How does a small protein grip a surface that mixes greasy side chains with charged ones? This site, on a DUF2846 domain-containing protein from Betaproteobacteria, sets tyrosines and other hydrophobic residues among arginines and acids, largely on beta strands. A partner has to cover the nonpolar parts while leaving charges and backbone groups with hydrogen bonds to make.

The target: MRKSLFTGRTTRLGGAILALAILAGCTTAGQTSRAYSIAEVNPAKGIVVGTIFERAVFIPHGAYFYITSFDDKRIMLESGGGGGKPSIVNKPPQVPKGVGSTFALQLPPGKYRVTRWALDYGRRIKVSEDYKQPVEFDVIAGQVTYVGRFDANRFLEIASIRDNYAEDLPVLKLKHPTLESAEIVNRSMRIQGWWLPDATGKDILQRAGRGETCDQC

The starting design, a 65-residue minibinder: MRRERDRYITRRRRMRMLRHDAPRVLEEAPEEVEGRRVLAYDIDIRPASEPGYYDVTYRFRVRRR

Here is the predicted structure of the unmutated complex.
């Protein structure tokens, strides 16, 4: 008991350190989804903020957006559904139904790409293909930039990135008090019609006369 | 369709992990394999023999030539 607990404690402490190091290696995505605090502003880096939401008719099981920089820094944004820790739940002011999270990432300056998005279904995760055009944003040293509301519609299986700056700014400052006095520059991306493969919503939107895009999807 | 199958090579990777780690598999997934862009992914999640662990299998498609 004691030796195995000691060895197990050291192994589990090492495992916890490795888990924290693994989470630190993926730190930017995980920490921003958990109301990450920017305690030390580094003027050599930029800060990007936004929201990620999962719209659901039933239970939200998780929505994810995957970001990479040109120098291979990897980030995952998560809505917080499916046992995550959403920082925004149903009926916060000016947000859609479902679950969501704010994010605030302090990153090296440079160009970043949103490569994929996904919906979790428990026994599977459905993953998007590439969007029809590059989905990019810039991180600018010394600036705080709003990059959009990343929105996943589980019912239609479509995603968008939208300019919801006016609705998101108060929630961002509430969840990230270090940013309360910051000037947050709106450089939101505007992306529509990012379908999952074989998305269920395509036939629905075509019958509604909306074609393959939907501003409110 | 036979033509779509002939254009793609499907590669598969299985990993064992906690359920909450499964979405992070795609953070580590390559964007290119052998100089070819990865076009699509499928992720299956099944309970593993160890309690609390899951076998996460992803398959990705690259263009054959």
């Amino acid at each position: 008991m004691r030796k195995s607990l000691f060895t197990g404690r050291t192994t589990r402490l090492g495992g916890a350190i490795l888990a924290l190091a693994i989470l630190a290696g993926c730190t930017t995505a995980g920490q921003t989804s958990r109301a990450y605090s920017i305690a030390e502003v580094n003027p050599a880096k930029g800060i990007v903020v936004g929201t990620i939401f999962e719209r659901a008719v039933f239970i939200p099981h998780g929505a994810y957006f995957y970001i990479t920089s040109f120098d291979d820094k990897r980030i995952m944004l998560e809505s917080g559904g499916g046992g995550g820790k959403p920082s925004i739940v149903n009926k916060p002011p000016q947000v859609p139904k479902g679950v969501g999270s704010t994010f605030a990432l302090q990153l090296p300056p440079g160009k970043y790409r949103v490569t994929r998005w996904a919906l979790d279904y428990g026994r599977r995760i459905k993953v998007s293909e590439d969007y029809k055009q590059p989905v990019e944003f810039d991180v600018i040293a010394g600036q705080v930039t709003y990059v959009g509301r990343f929105d996943a519609n589980r019912f239609l299986e479509i995603a968008s990135i939208r300019d919801n700056y006016a609705e998101d700014l108060p929630v961002l400052k509430l969840k990230h008090p270090t940013l309360e006095s910051a000037e947050i520059v709106n450089r939101s991306m505007r992306i529509q019609g990012w379908w999952l493969p074989d998305a269920t919503g395509k036939d629905i939107l075509q019958r509604a006369g909306r074609g393959e895009t939907c501003d409110q999807c | 369709m036979r033509r779509e199958r002939d254009r793609y090579i499907t590669r598969r990777r299985r990993m064992r992990m906690l359920r909450h780690d499964a979405p992070r598999v795609l953070e580590e997934a390559p964007e290119e394999v052998e100089g070819r862009r990865v076009l699509a992914y499928d992720i299956d999640i099944r309970p593993a023999s160890e309690p609390g662990y899951y076998d996460v299998t992803y398959r990705f498609r690259v263009r054959r030539r």

All structures and binding outcomes here are computed, not measured. Each round edits the current lead, the best design so far, and is judged against it. Edits carry forward only when they produce a new lead.

What happens with L26Y, in the binder's first helix? Predicted binding is much weaker. Leucine rests against target Y66 and V127. Tyrosine keeps both and reaches R116 and R74, but the binder shifts, and its E27 stops packing against target I75 and M76. The ring may be too bulky to sit here without displacing its neighbors.

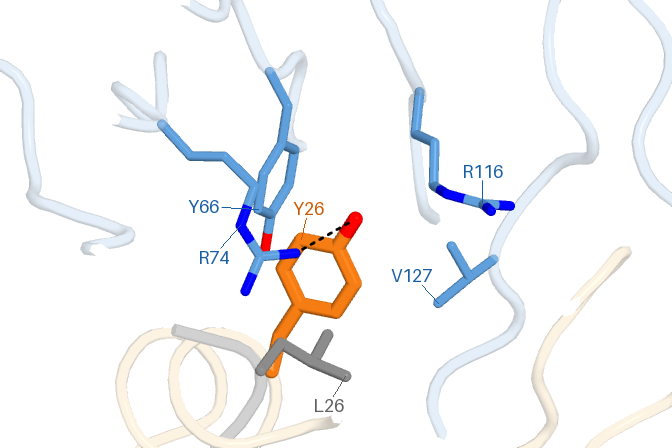
L26Y beside target Y66, R74, R116 and V127, with the old side chain gray, the new one orange and target residues blue. Throughout, dashed lines are the polar contacts of just the one model drawn; the description keeps to bonds found in a majority of the models.

How does the loop edit R37N fare? It greatly weakens predicted binding. Binder R37 lies near the like charge of target R116, but also forms a salt bridge with D130. The variant has no reliable placement on the target, suggesting that the bridge, which short, neutral asparagine cannot make, outweighs the repulsion.

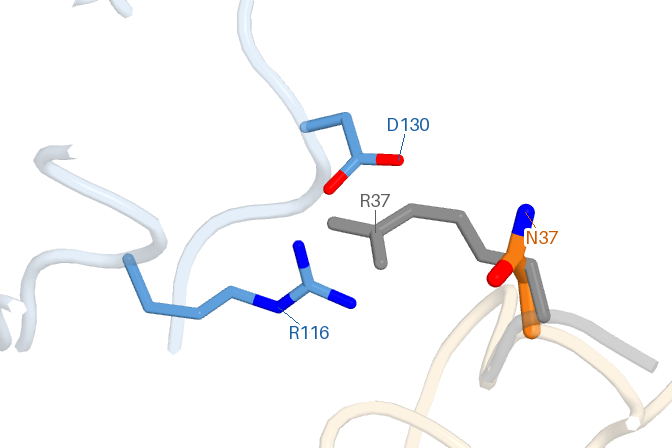
R37N with target R116 and D130.

And I45Q, on the binder's second strand? Predicted binding falls steeply. I45 pairs its backbone with target R123 and leans its side chain on R123 and I125. With glutamine, no dependable pose emerges. A polar amide is probably a poor substitute for a branched hydrocarbon that favors strands and covers nonpolar surface.

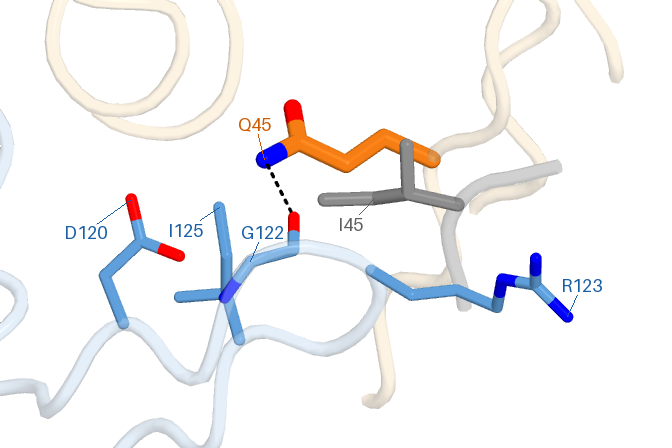
I45Q with target D120, G122, R123 and I125.

What do P23R, E28Q and E32T do together? They make predicted binding far weaker. Binder P23, in the first helix, nestles against target Y64, M76 and I125, whereas E28 only grazes R74 and the loop residue E32 has no lasting contact. The variant's position is uncertain. A long, charged arginine on that hydrophobic patch is the likeliest culprit, though this round cannot separate the edits.

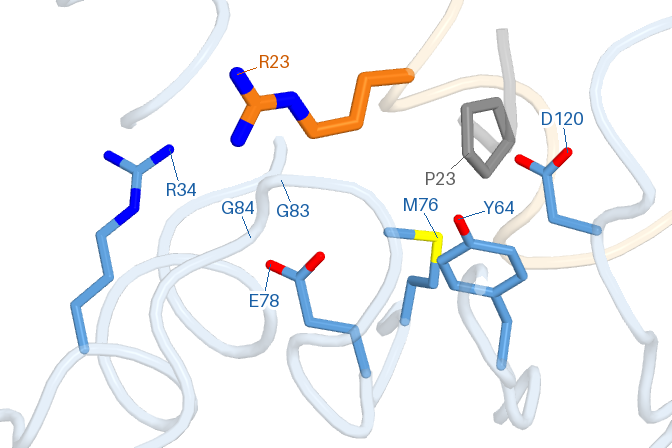
P23R with nearby target residues, including Y64, M76 and E78.

Where does the combination E31Y, I43F and I45T lead? To much weaker predicted binding. In a binder loop, Y31 trades a salt bridge with target R113 for packing against R74. On the second strand, F43 still touches target I125 but loses V127 and the backbone pairing, while T45 has no steady partner. The binder moves, and the broken strand pairing plausibly explains the loss, without singling out an edit.

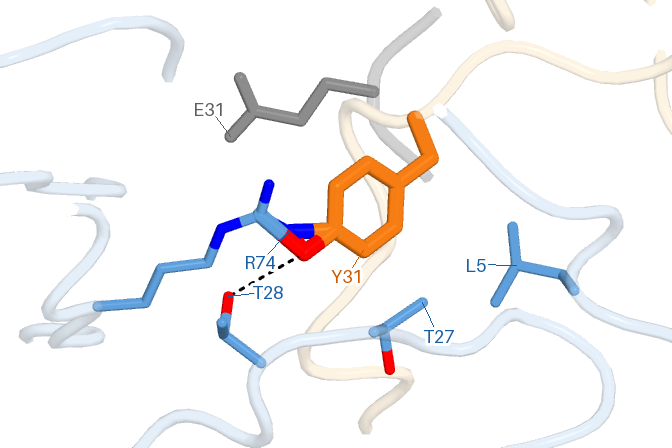
E31Y with target L5, T27, T28 and R74.

What about A22L, in the first helix? Predicted binding drops sharply. The binder's alanine merely brushes target I125, and the leucine variant finds no trustworthy pose. So light a contact explains little, although there may be no room for a larger side chain.

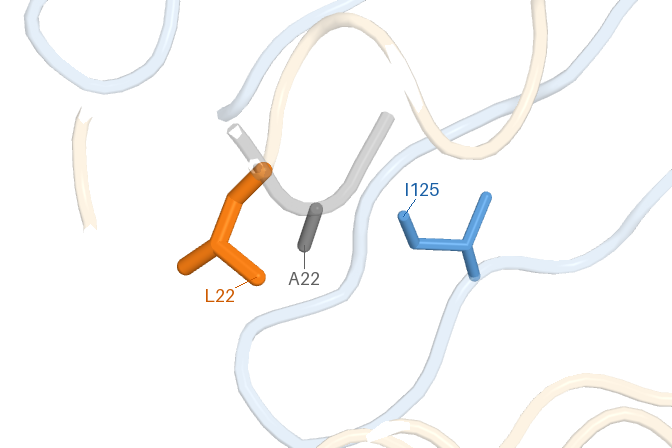
A22L beside target I125.

How do P23E, A40L and I45T work as a set? The predicted binding is far weaker, with no settled pose. An acid replaces the proline facing target Y64, M76 and I125; leucine enlarges a strand residue that skims R116 and E129; and threonine replaces the isoleucine lying on R123 and I125. Any of these could be responsible.

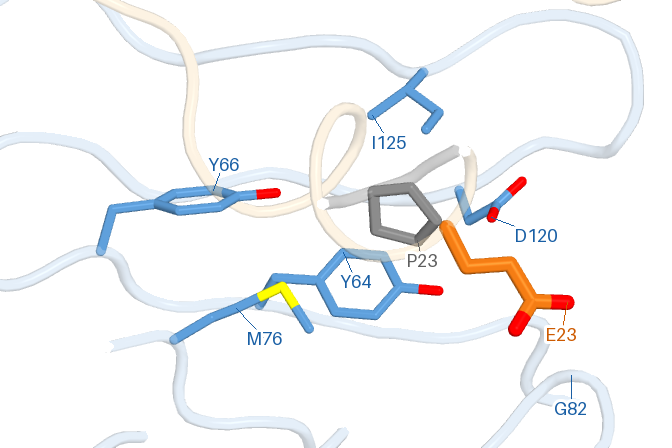
P23E with nearby target residues, including Y64, Y66, M76 and I125.

What follows from P23G alone? Predicted binding is stronger, and this design becomes the current lead. Glycine gives up proline's packing and only grazes target Y64 and M76. The binder repositions, and its loop residue H20 takes over from R19, hydrogen bonding to target D120 and the backbone of G122. Removing the side chain seems to let the helix settle more favorably.

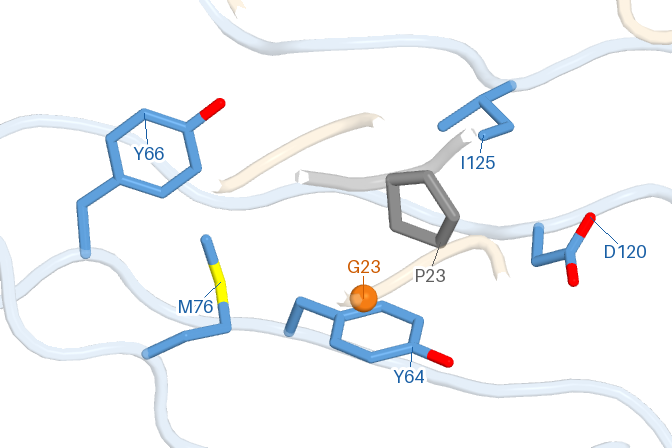
P23G with target Y64, Y66, M76, D120 and I125.

What is the effect of L39V, I43D and R46H, all on the second strand? Predicted binding weakens greatly, and the complex has no clear arrangement. Binder L39 hardly meets target R116 and E129, and R46 lies against the similarly charged R123. I43 both pairs with and packs against target I125, so putting a charged, strand-disfavoring aspartate there is a reasonable but unproven explanation.

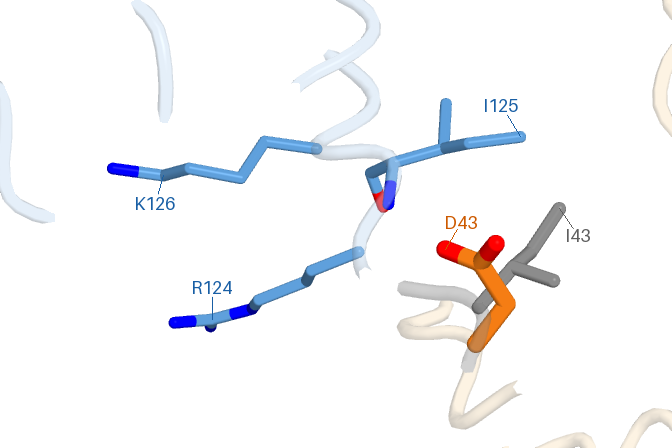
I43D with target R124, I125 and K126.

How does the same strand take A40S? Predicted binding strengthens, giving a new lead. Serine sits against target E129 just as alanine does. Elsewhere, binder L26 switches its backbone hydrogen bond from target Y66 to R74, and H20 stops packing on G122. A small hydroxyl may suit the charged surroundings, but the contacts do not clearly account for the gain.

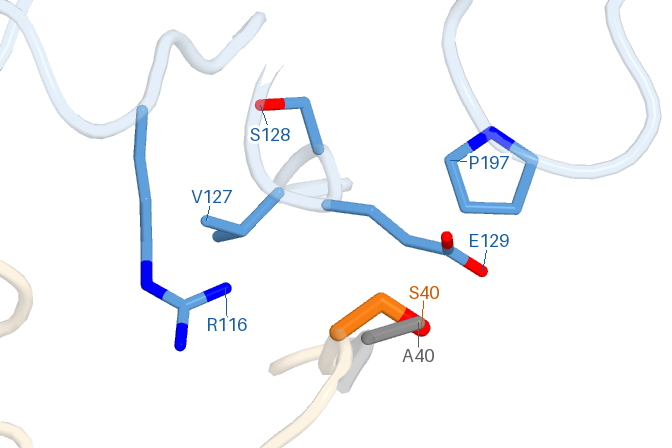
A40S with target R116, V127, S128, E129 and P197.

What does Y54W do on the binder's third strand? Predicted binding is essentially unchanged, so the lead stays. Neither ring keeps a contact with the target. The pose shifts and binder H20 again packs against target G122, with no evident benefit.

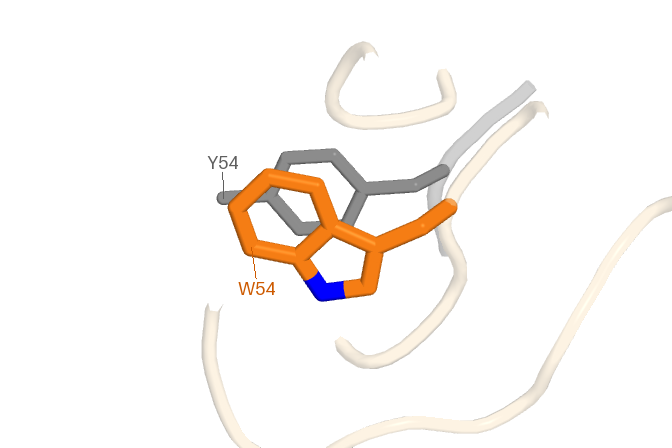
Y54W, with no target residue close enough to be drawn.

And G23R, back in the first helix? Predicted binding becomes much weaker. Glycine lightly touches target Y64, while arginine finds no stable contact. The binder shifts, its A22 leaves Y64, and its H20 loses the hydrogen bonds to D120 and G122. With this edit tested alone, a tight space at position 23 becomes a more convincing reading.

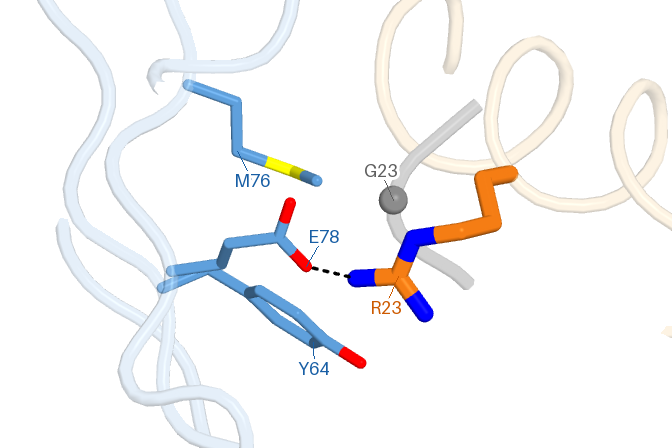
G23R with target Y64, M76 and E78.

How does Y41W, on the second strand, compare? Predicted binding is weaker. Tryptophan preserves the packing against target R116 and V127 and the backbone pairing with V127, but only leans on Y66, where tyrosine makes a hydrogen bond. Binder L26 also moves its backbone bond from target R74 back to Y66. Tyrosine's hydroxyl appears to be worth more than a larger ring.

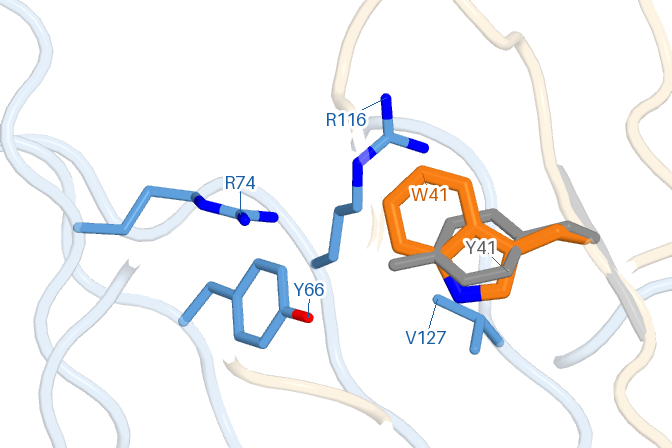
Y41W with target Y66, R74, R116 and V127.

What comes of R46W, further along that strand? A large fall in predicted binding, with no credible pose. Binder R46 sits near target R123, so removing its positive charge might seem helpful. The contacts do not explain the loss; the bulky ring could disturb the neighboring strand pairing.

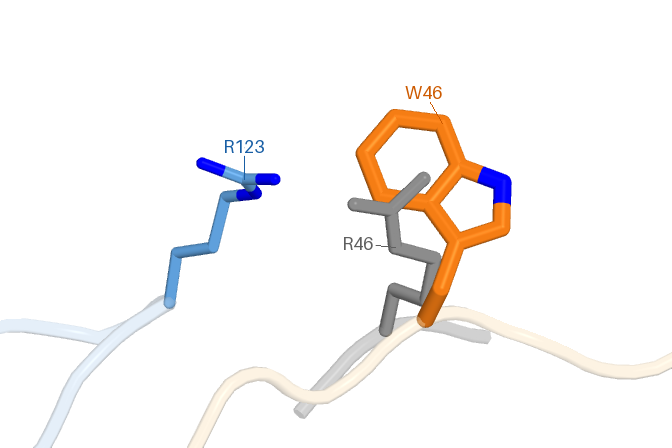
R46W beside target R123.

What do H20Y, R24Q and L26M achieve together? Predicted binding is stronger, and the variant takes the lead. In the binder's loop, Y20 retains a hydrogen bond to target D120, loses the one to G122, and packs against D120 and R123. In the helix, Q24 just reaches target R34, where arginine has no steady contact. M26 keeps leucine's contacts with target Y64, Y66, M76, I125 and R74, but not A118. The added ring packing may help, as may methionine's flexibility, but no edit can be credited alone.

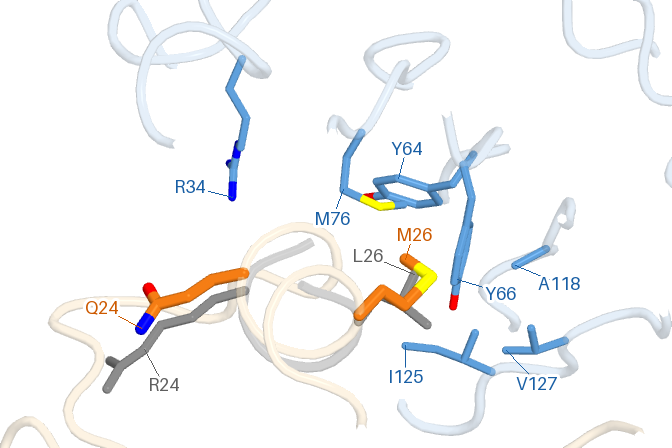
L26M and R24Q with nearby target residues, including R34, Y64, Y66, M76 and I125.

That design is the best overall. It carries H20Y, P23G, R24Q, L26M and A40S, and its predicted binding is far stronger than the starting design's, with a confidently modelled interface.

The final design: MRRERDRYITRRRRMRMLRYDAGQVMEEAPEEVEGRRVLSYDIDIRPASEPGYYDVTYRFRVRRR

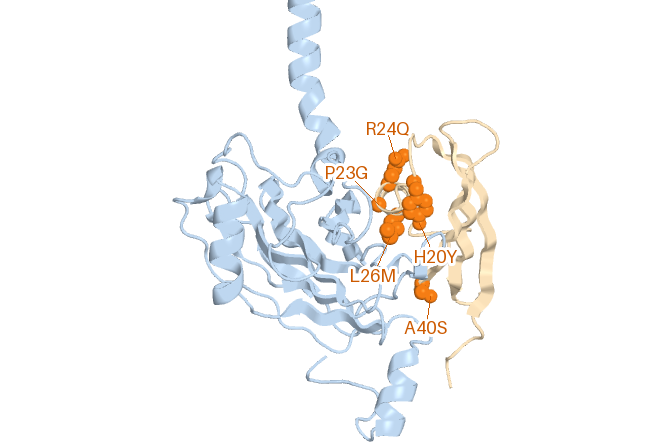
The whole final complex, with the target pale blue, the binder pale orange and side chains that differ from the start as orange spheres.

So what does this target want? The predictions favor a binder strand paired with target R123, I125 and V127, with tyrosine at binder position 41 to hydrogen bond to Y66 and isoleucines at 43 and 45. Beside it, they favor a helix with alanine at 22, glycine at 23 and a nonaromatic hydrophobe, methionine or leucine, at 26 covering target Y64, Y66, M76 and I125.

Around this core, the best model uses polar partners: binder Y20 for target D120, R37 for D130, E31 for R74 and R116, and a small serine at 40 against E129. The predictions argue against extra bulk at 22 and 23, tyrosine at 26, tryptophan at 41 or 46, glutamine at 45 and giving up the salt bridge at 37.